Binder design against glutathione-dependent peroxiredoxin

The target is a glutathione-dependent peroxiredoxin from Pseudomonadota.

Target sequence: MTIEVGQTLPAGKLSESIGFDPENGCPLKPEAKDVGEMVKGKTVVIFGVPGAFTPLCSAEHLPGFVKHADEIKAAGADEIWCMAVNDAFVMASWGRENNVEGKVRMMADGSAEYTKALGLDRDMSGGGMGIRCYRFAMIVEDGVVKYIGVEGSGEFGRSKAETILEELKK

Starting minibinder: GVVQLPRKDGFRRLPPDARLIRVVPDIEAPPPSEWGYWFIFELGDERYLIHVPREEYEERLREVRRRQ

The two are predicted to dock like this:
Amino acid sequence: MTIEVGQTLPAGKLSESIGFDPENGCPLKPEAKDVGEMVKGKTVVIFGVPGAFTPLCSAEHLPGFVKHADEIKAAGADEIWCMAVNDAFVMASWGRENNVEGKVRMMADGSAEYTKALGLDRDMSGGGMGIRCYRFAMIVEDGVVKYIGVEGSGEFGRSKAETILEELKK
Amino acid sequence: GVVQLPRKDGFRRLPPDARLIRVVPDIEAPPPSEWGYWFIFELGDERYLIHVPREEYEERLREVRRRQ
């Protein structure tokens, strides 16, 4: 059920909030965006995290992609997306905390529908987080998965920015 | 860059001048009572990560303090 190299991304939507209210700082109204339309004709790096504002996600995963974003784009990625099972207000706010503008797009899958369509959903209810996604990263060319790395327990390597950069250069 | 060192040999492979800068819980395990920890070390522009199981946390932290 998990998406594999050579497969086309499933149909579905991710939500994105772009910009902030200048008076109160609240993320602007989220918009649902068709994944298939967004990836058409492009090379897109998509990485997923178990949740915005969580420890390894905030300490290493998102900051690593922000740090290497220009190199990743120079190596052939048109865009870099962070996705998580959170609403778009949370995702936009977490992105602001990490200076993602111009580097990483923050994509919300708040109902876990797209995460489940990818086969990357996991039950984190034991930690009070409900259904979330595994930590992963993938390279998608014109909707077709060219690389996917899903982290196992206690692992952080297959999904880090440096690995994506290496894979793009192959 | 960021590299994960293996749990078993990671502390021996750690560059001697690398400094522990952060310890964060690994929330991806089952209930919080069973979370392990990520020890995050820095040397220059390099980051070294070692995943430490919960039961080894205090011993590993003491070991790191003796090195620093």

None of these binders has been made or assayed, so all structures and outcomes are predictions.

The first mutant, P25D+D26H+W38N+L49V, ranks far lower than the starting design, which remains the incumbent. Before the swaps, binder Trp38 lies against target Leu56, Gly154, Glu155 and Phe156, binder Leu49 against target Glu60 and Phe156, and binder Pro25 against target Pro55. Binder Asp26 only grazes target Gly154. The mutant cannot be placed reliably. Loss of nonpolar surface is a plausible cause, though no single swap can be blamed.

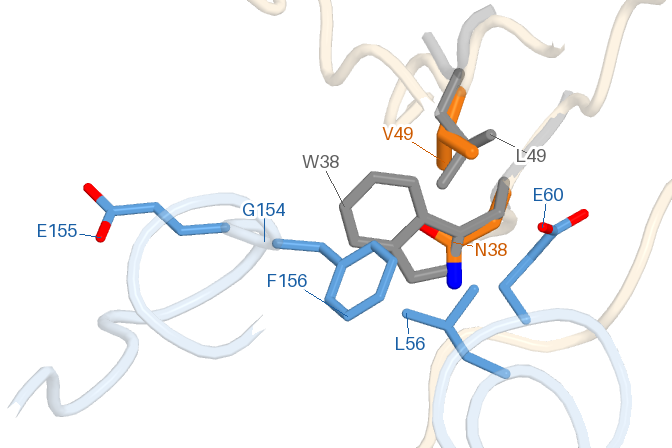
W38N+L49V near target Leu56, Glu60 and Phe156, with old side chains gray, new ones orange and target residues blue. Throughout, dashed lines are the polar contacts of just the one model drawn; some don't hold up in repeat predictions, and the text doesn't count them.

V2F+H51F ranks far lower, with no dependable binding geometry. In the incumbent, Val2 rests on target Phe156 while its backbone hydrogen-bonds to target Lys160 and Glu162, and binder His51 sits against target Gly154. A bulky ring may crowd the binder's first strand out of position, but the swaps are not tested separately.

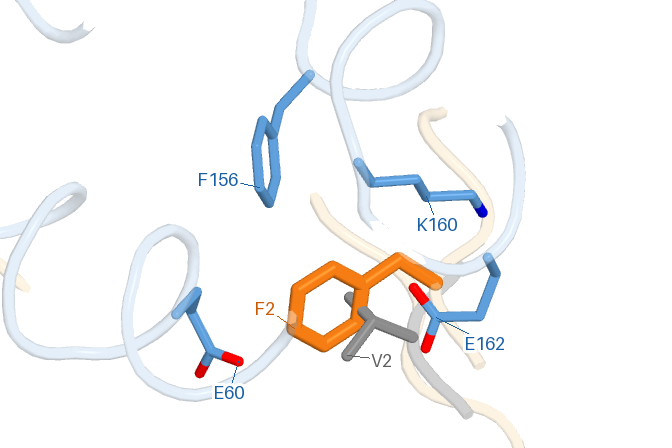
V2F beside target Phe156, Lys160 and Glu162.

V3I ranks about level with the incumbent and is not kept. Valine and isoleucine both only brush target Lys160, so the extra carbon appears to find little to do.

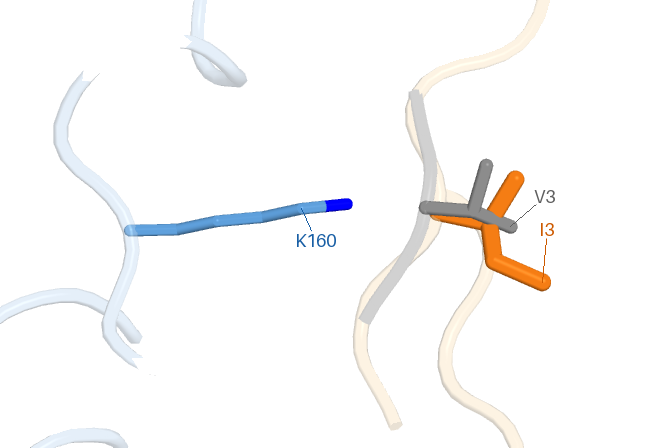
V3I next to target Lys160.

With Q4N, the design ranks lower. Binder Gln4, on the first strand, hydrogen-bonds to the backbone of target Gly154 and Phe156 and lies against target Glu155. Asparagine keeps the bond to Phe156 and leans on that residue, but gives up the other contacts. The same amide on a shorter side chain probably cannot span this target loop.

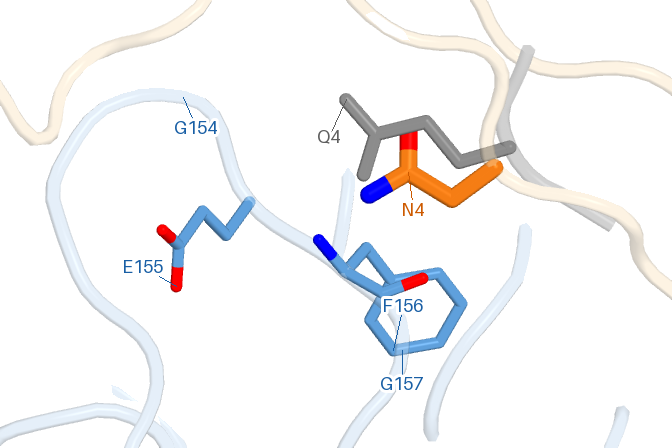
Q4N alongside target Gly154, Glu155 and Phe156.

V24L+P25L leaves the ranking essentially unchanged, and the incumbent stays. Both original residues, on the binder's second strand, touch target Pro55. Binder Leu24 extends that contact to target Leu56 and Ala59, whereas binder Leu25 hardly reaches Pro55. A gain at one position may offset a loss at the other.

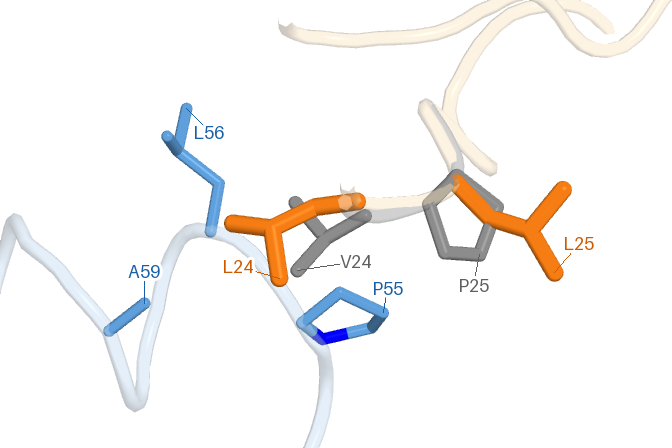
V24L+P25L with target Pro55, Leu56 and Ala59.

The V2H mutant ranks lower. Binder His2 retains valine's backbone bonds and its contact with target Phe156, and adds hydrogen bonds to target Glu60 and Glu162. Meanwhile, binder Leu49 loses touch with Glu60. The new bonds may not repay that loss and the cost of stripping water from polar groups.

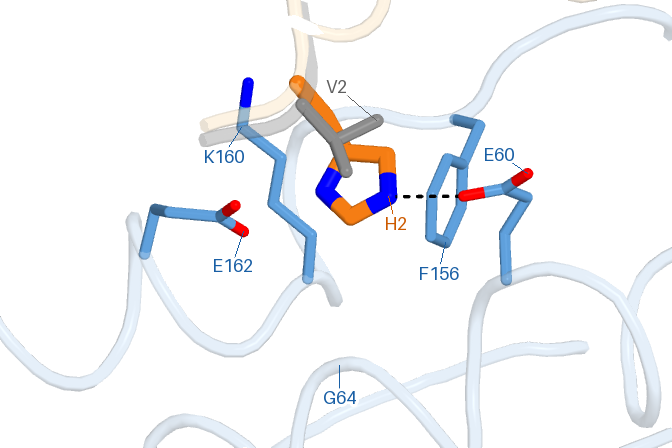
V2H among target Glu60, Phe156, Lys160 and Glu162.

E28D+P31Q ranks higher and becomes the incumbent. In the binder's loop, Asp28 preserves the salt bridge and backbone hydrogen bond to target Arg122, but drops glutamate's contacts with target Pro50 and Arg135. Binder Gln31 skims target Gly126, where proline had no lasting contact. Elsewhere, binder Ile27 gains target Met124, and binder Gln4 slips off target Glu155. The loop may settle more favorably, although neither swap can take the credit alone.

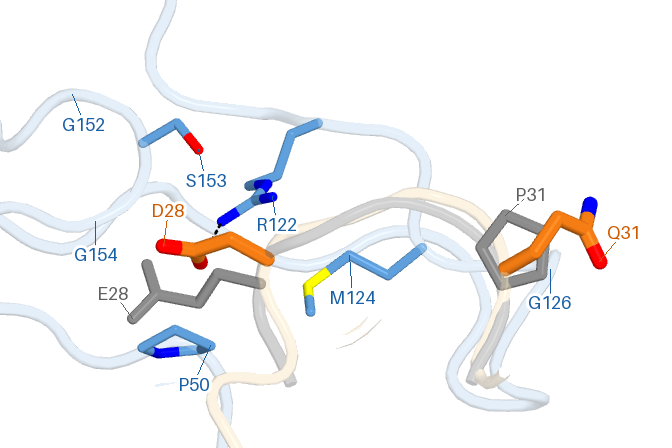
E28D+P31Q near target Pro50, Arg122, Met124 and Gly126.

I40H ranks lower than the new incumbent. Binder Ile40, on the third strand, rests against target Glu60. Histidine keeps that contact and adds a hydrogen bond, while binder Arg22 comes to lie on target Ala59. These gains do not explain the decline. As at binder position 2, a polar ring may cost more to bury than its bonding returns.

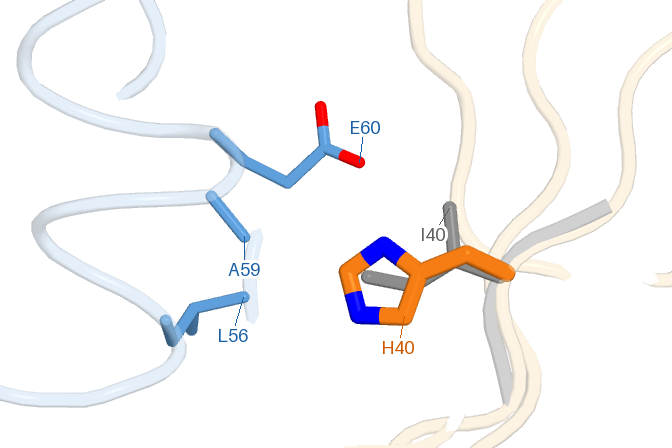
I40H beside target Leu56, Ala59 and Glu60.

P30Y ranks higher and is carried forward. Binder Pro30 offers a main-chain hydrogen bond with target Gly127. Tyrosine retains it and lays its side chain along target Asp123, Ser125 and Gly126, and binder Trp35 now meets target Met129. A flat ring suits the exposed backbone of a glycine-rich loop, which probably accounts for the gain.

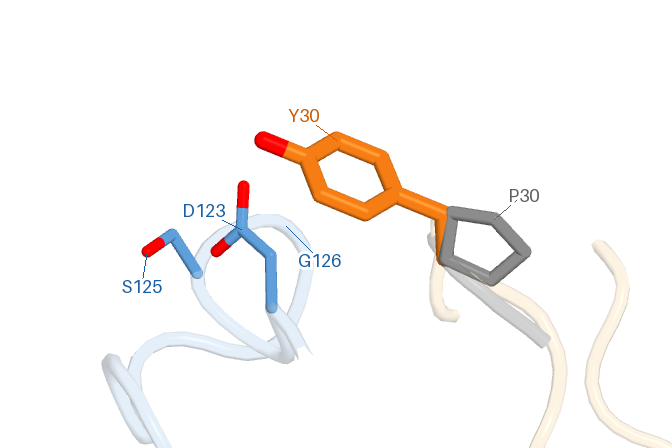
P30Y with target Asp123, Ser125 and Gly126.

After W38Q, the design ranks far lower. The tryptophan on the binder's third strand spans target Leu56 and the Gly154 to Phe156 loop, whereas glutamine finds no stable partner. Other contacts rearrange: binder Gln4 loses its bond to target Gly154, binder Ile27 leaves target Met124, and the backbone bond to target Arg122 passes from binder Asp28 to Ile27. This isolated swap suggests that the large indole ring anchors the surrounding interface.

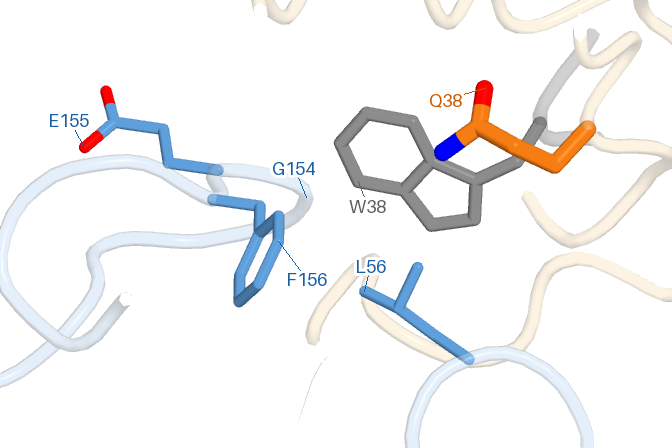
W38Q facing target Leu56, Gly154, Glu155 and Phe156.

R22V+Y30N+I40H+H51T also ranks far lower. Binder Asn30 keeps the main-chain bond with target Gly127 and bonds to the backbone of target Gly126, but the tyrosine's packing disappears, as does binder Trp35's contact with target Met129. Binder Thr51 scarcely reaches target Gly154, and binder Val22 makes no persistent contact. Binder His40 again bonds to target Glu60. That swap is unfavorable alone, and the lost packing may compound it.

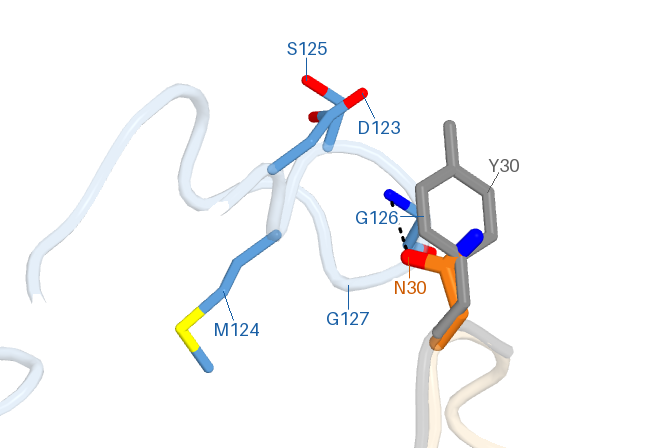
Y30N along target Asp123 through Gly127.

Pairing the swaps Q4I+Y30W gives a mutant that ranks far lower. Binder Ile4 touches target Phe156 and Lys160 but has no amide to make glutamine's hydrogen bonds. Binder Trp30, though larger than tyrosine, only grazes target Asp123, Gly126 and Gly127, and binder Trp35 loses target Met129. Either swap could be responsible, but the bigger ring does not give closer packing here.

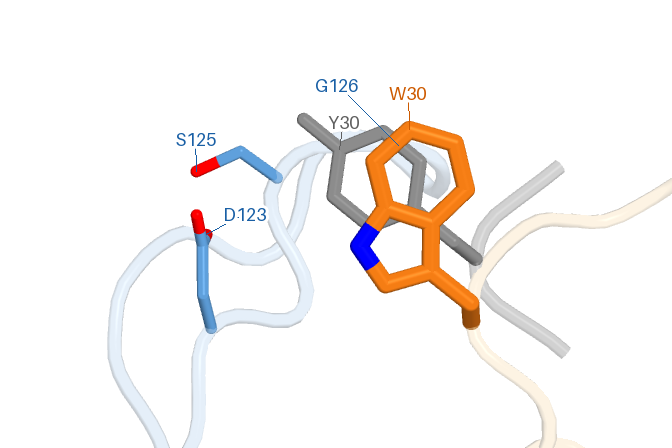
Y30W near target Asp123, Ser125 and Gly126.

V24L+I27F+Y30G+W38Y ranks far lower. Binder Phe27 keeps target Thr54 and Pro55 but misses target Met124 and Met129, which isoleucine reaches. Binder Gly30 has no side chain to replace the tyrosine ring. Binder Tyr38 holds target Leu56 and Gly154 while losing Glu155 and Phe156, and binder Leu24 simply stays on target Pro55. Thinner packing at several sites is the likely cause.

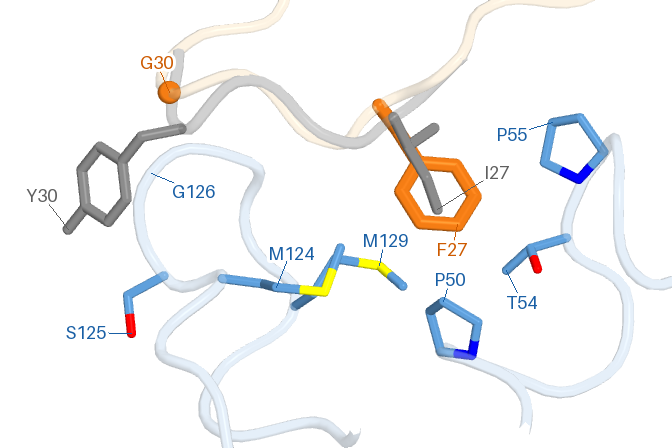
I27F+Y30G among target Thr54, Pro55, Met124, Gly126 and Met129.

The mutant V2R+P32H+W35I+I40K ranks far lower, and its position on the target is uncertain. In the incumbent, Val2, Pro32, Trp35 and Ile40 meet, respectively, the target's Phe156, Gly126 and Gly127 pair, Met129, and Glu60. Positive charges might seem suited to target Glu60 and Glu162, but any attraction appears insufficient to make up for replacing these packing residues together.

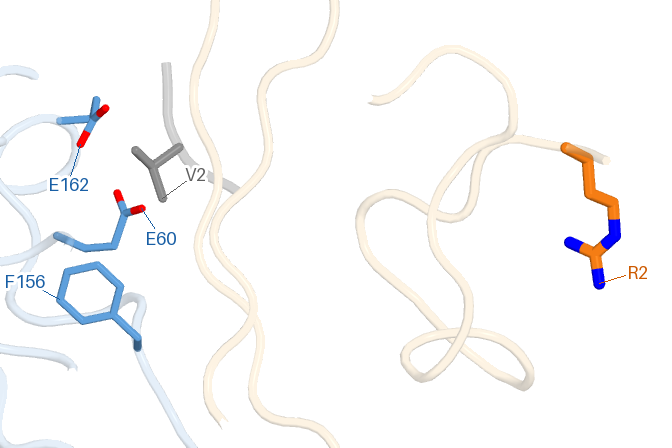
V2R laid onto the incumbent's pose, near target Glu60, Phe156 and Glu162.

I27V+W38K+D45M+R47L ranks far lower and yields no trustworthy pose. It shortens binder Ile27, replaces the Trp38 ring with a flexible charged chain, and removes the salt bridge from binder Arg47 to target Glu60. Binder Asp45 has only a glancing contact with target Lys67 to lose. Given W38Q, the missing tryptophan is a strong suspect, though its share is not isolated.

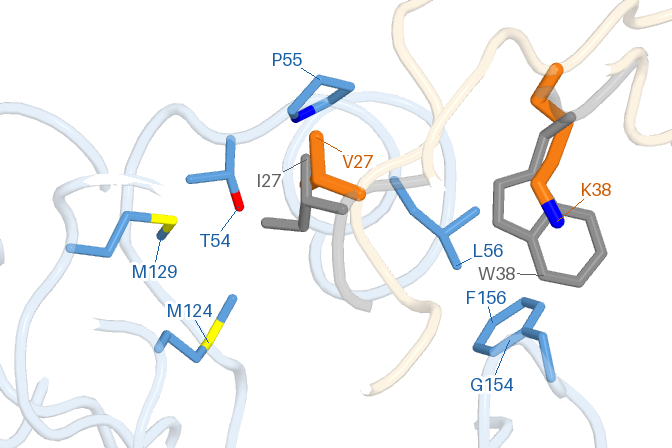
I27V+W38K with target Pro55, Leu56, Met124, Met129 and Phe156.

P25L+Q31L+H51N+V64A ranks higher and takes over as the incumbent. Binder Leu25 stays on target Pro55, and binder Asn51, on the fourth strand, stays on target Gly154. Binder positions 31, in the loop, and 64, in the second helix, have no sustained target contact before or after. Elsewhere, binder Val2 gains packing against target Glu162, and binder Asp28 exchanges a bond to the backbone of target Gly154 for bonding and packing with target Ser153. A subtle repositioning may help, but the contacts do not reveal which swap matters.

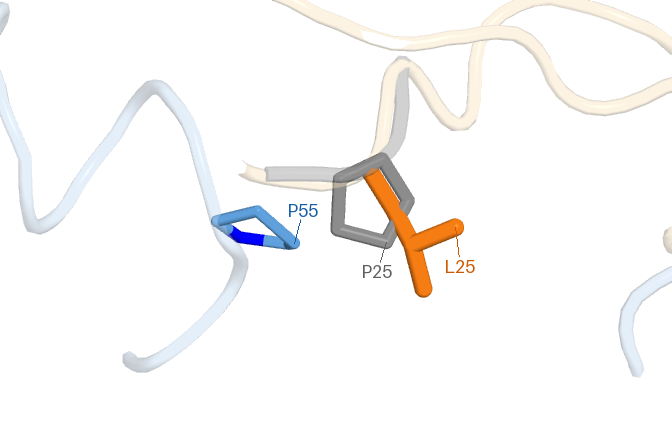
P25L beside target Pro55.

Y30G+W38Y+I40V+N51R ranks far lower, with no reliable placement. It removes the binder ring lying along target Asp123, Ser125 and Gly126, and shrinks the side chains facing target Leu56 and Glu60. It also puts a long charged residue where asparagine meets target Gly154. Y30G+W38Y appears in an earlier low-ranking mutant too, which casts suspicion on the pair without isolating either swap.

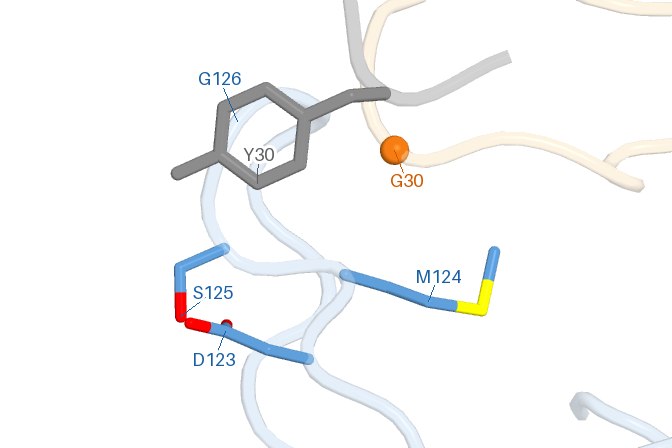
Y30G near target Asp123, Met124, Ser125 and Gly126.

The best design overall is the incumbent produced by P25L+Q31L+H51N+V64A. Relative to the start it carries P25L+E28D+P30Y+P31L+H51N+V64A, ranks far higher and has a confidently predicted interface.

Final sequence: GVVQLPRKDGFRRLPPDARLIRVVLDIDAYLPSEWGYWFIFELGDERYLINVPREEYEERLREARRRQ

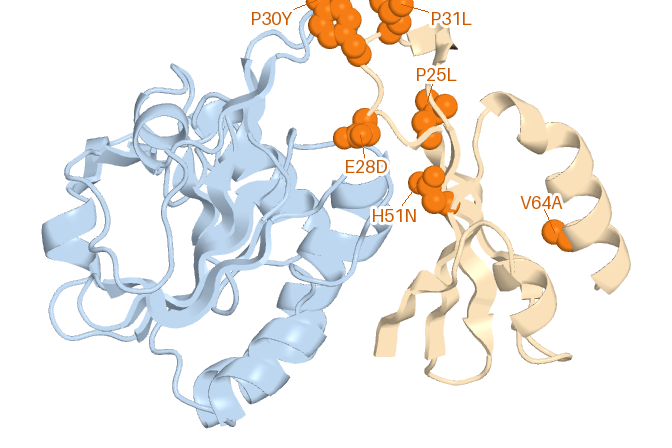
The whole final complex, with the target pale blue, the binder pale orange and side chains that differ from the start as orange spheres.

The predictions favor a binder whose strands cover target Leu56, Glu60 and the Gly154 to Phe156 loop, while its own loop follows target Arg122 to Met129. Single swaps give the clearest preferences. Binder position 38 wants tryptophan's broad ring across target Leu56 and Phe156, and position 30 favors tyrosine along the target's glycine-rich loop. Binder position 4 favors glutamine, long enough to bond to the backbone of target Gly154 and Phe156. At binder positions 2 and 40, valine and isoleucine, both branched and nonpolar, are preferred to histidine.

Other preferences rest on combined swaps and are less certain. The favored binder has Ile27 between target Pro55 and the methionines 124 and 129, with salt bridges from binder Asp28 to target Arg122 and from binder Arg47 to target Glu60. The binder's Val24, Leu25, Pro32, Trp35 and Leu49 supply further nonpolar packing, and its compact Asn51 fits against target Gly154.

The predictions argue against replacing the binder's Trp38 or Tyr30, shortening Gln4 or removing its amide, and trading nonpolar packing near target Glu60 for polar or charged groups. On this target, an added hydrogen bond is not enough by itself to improve predicted binding.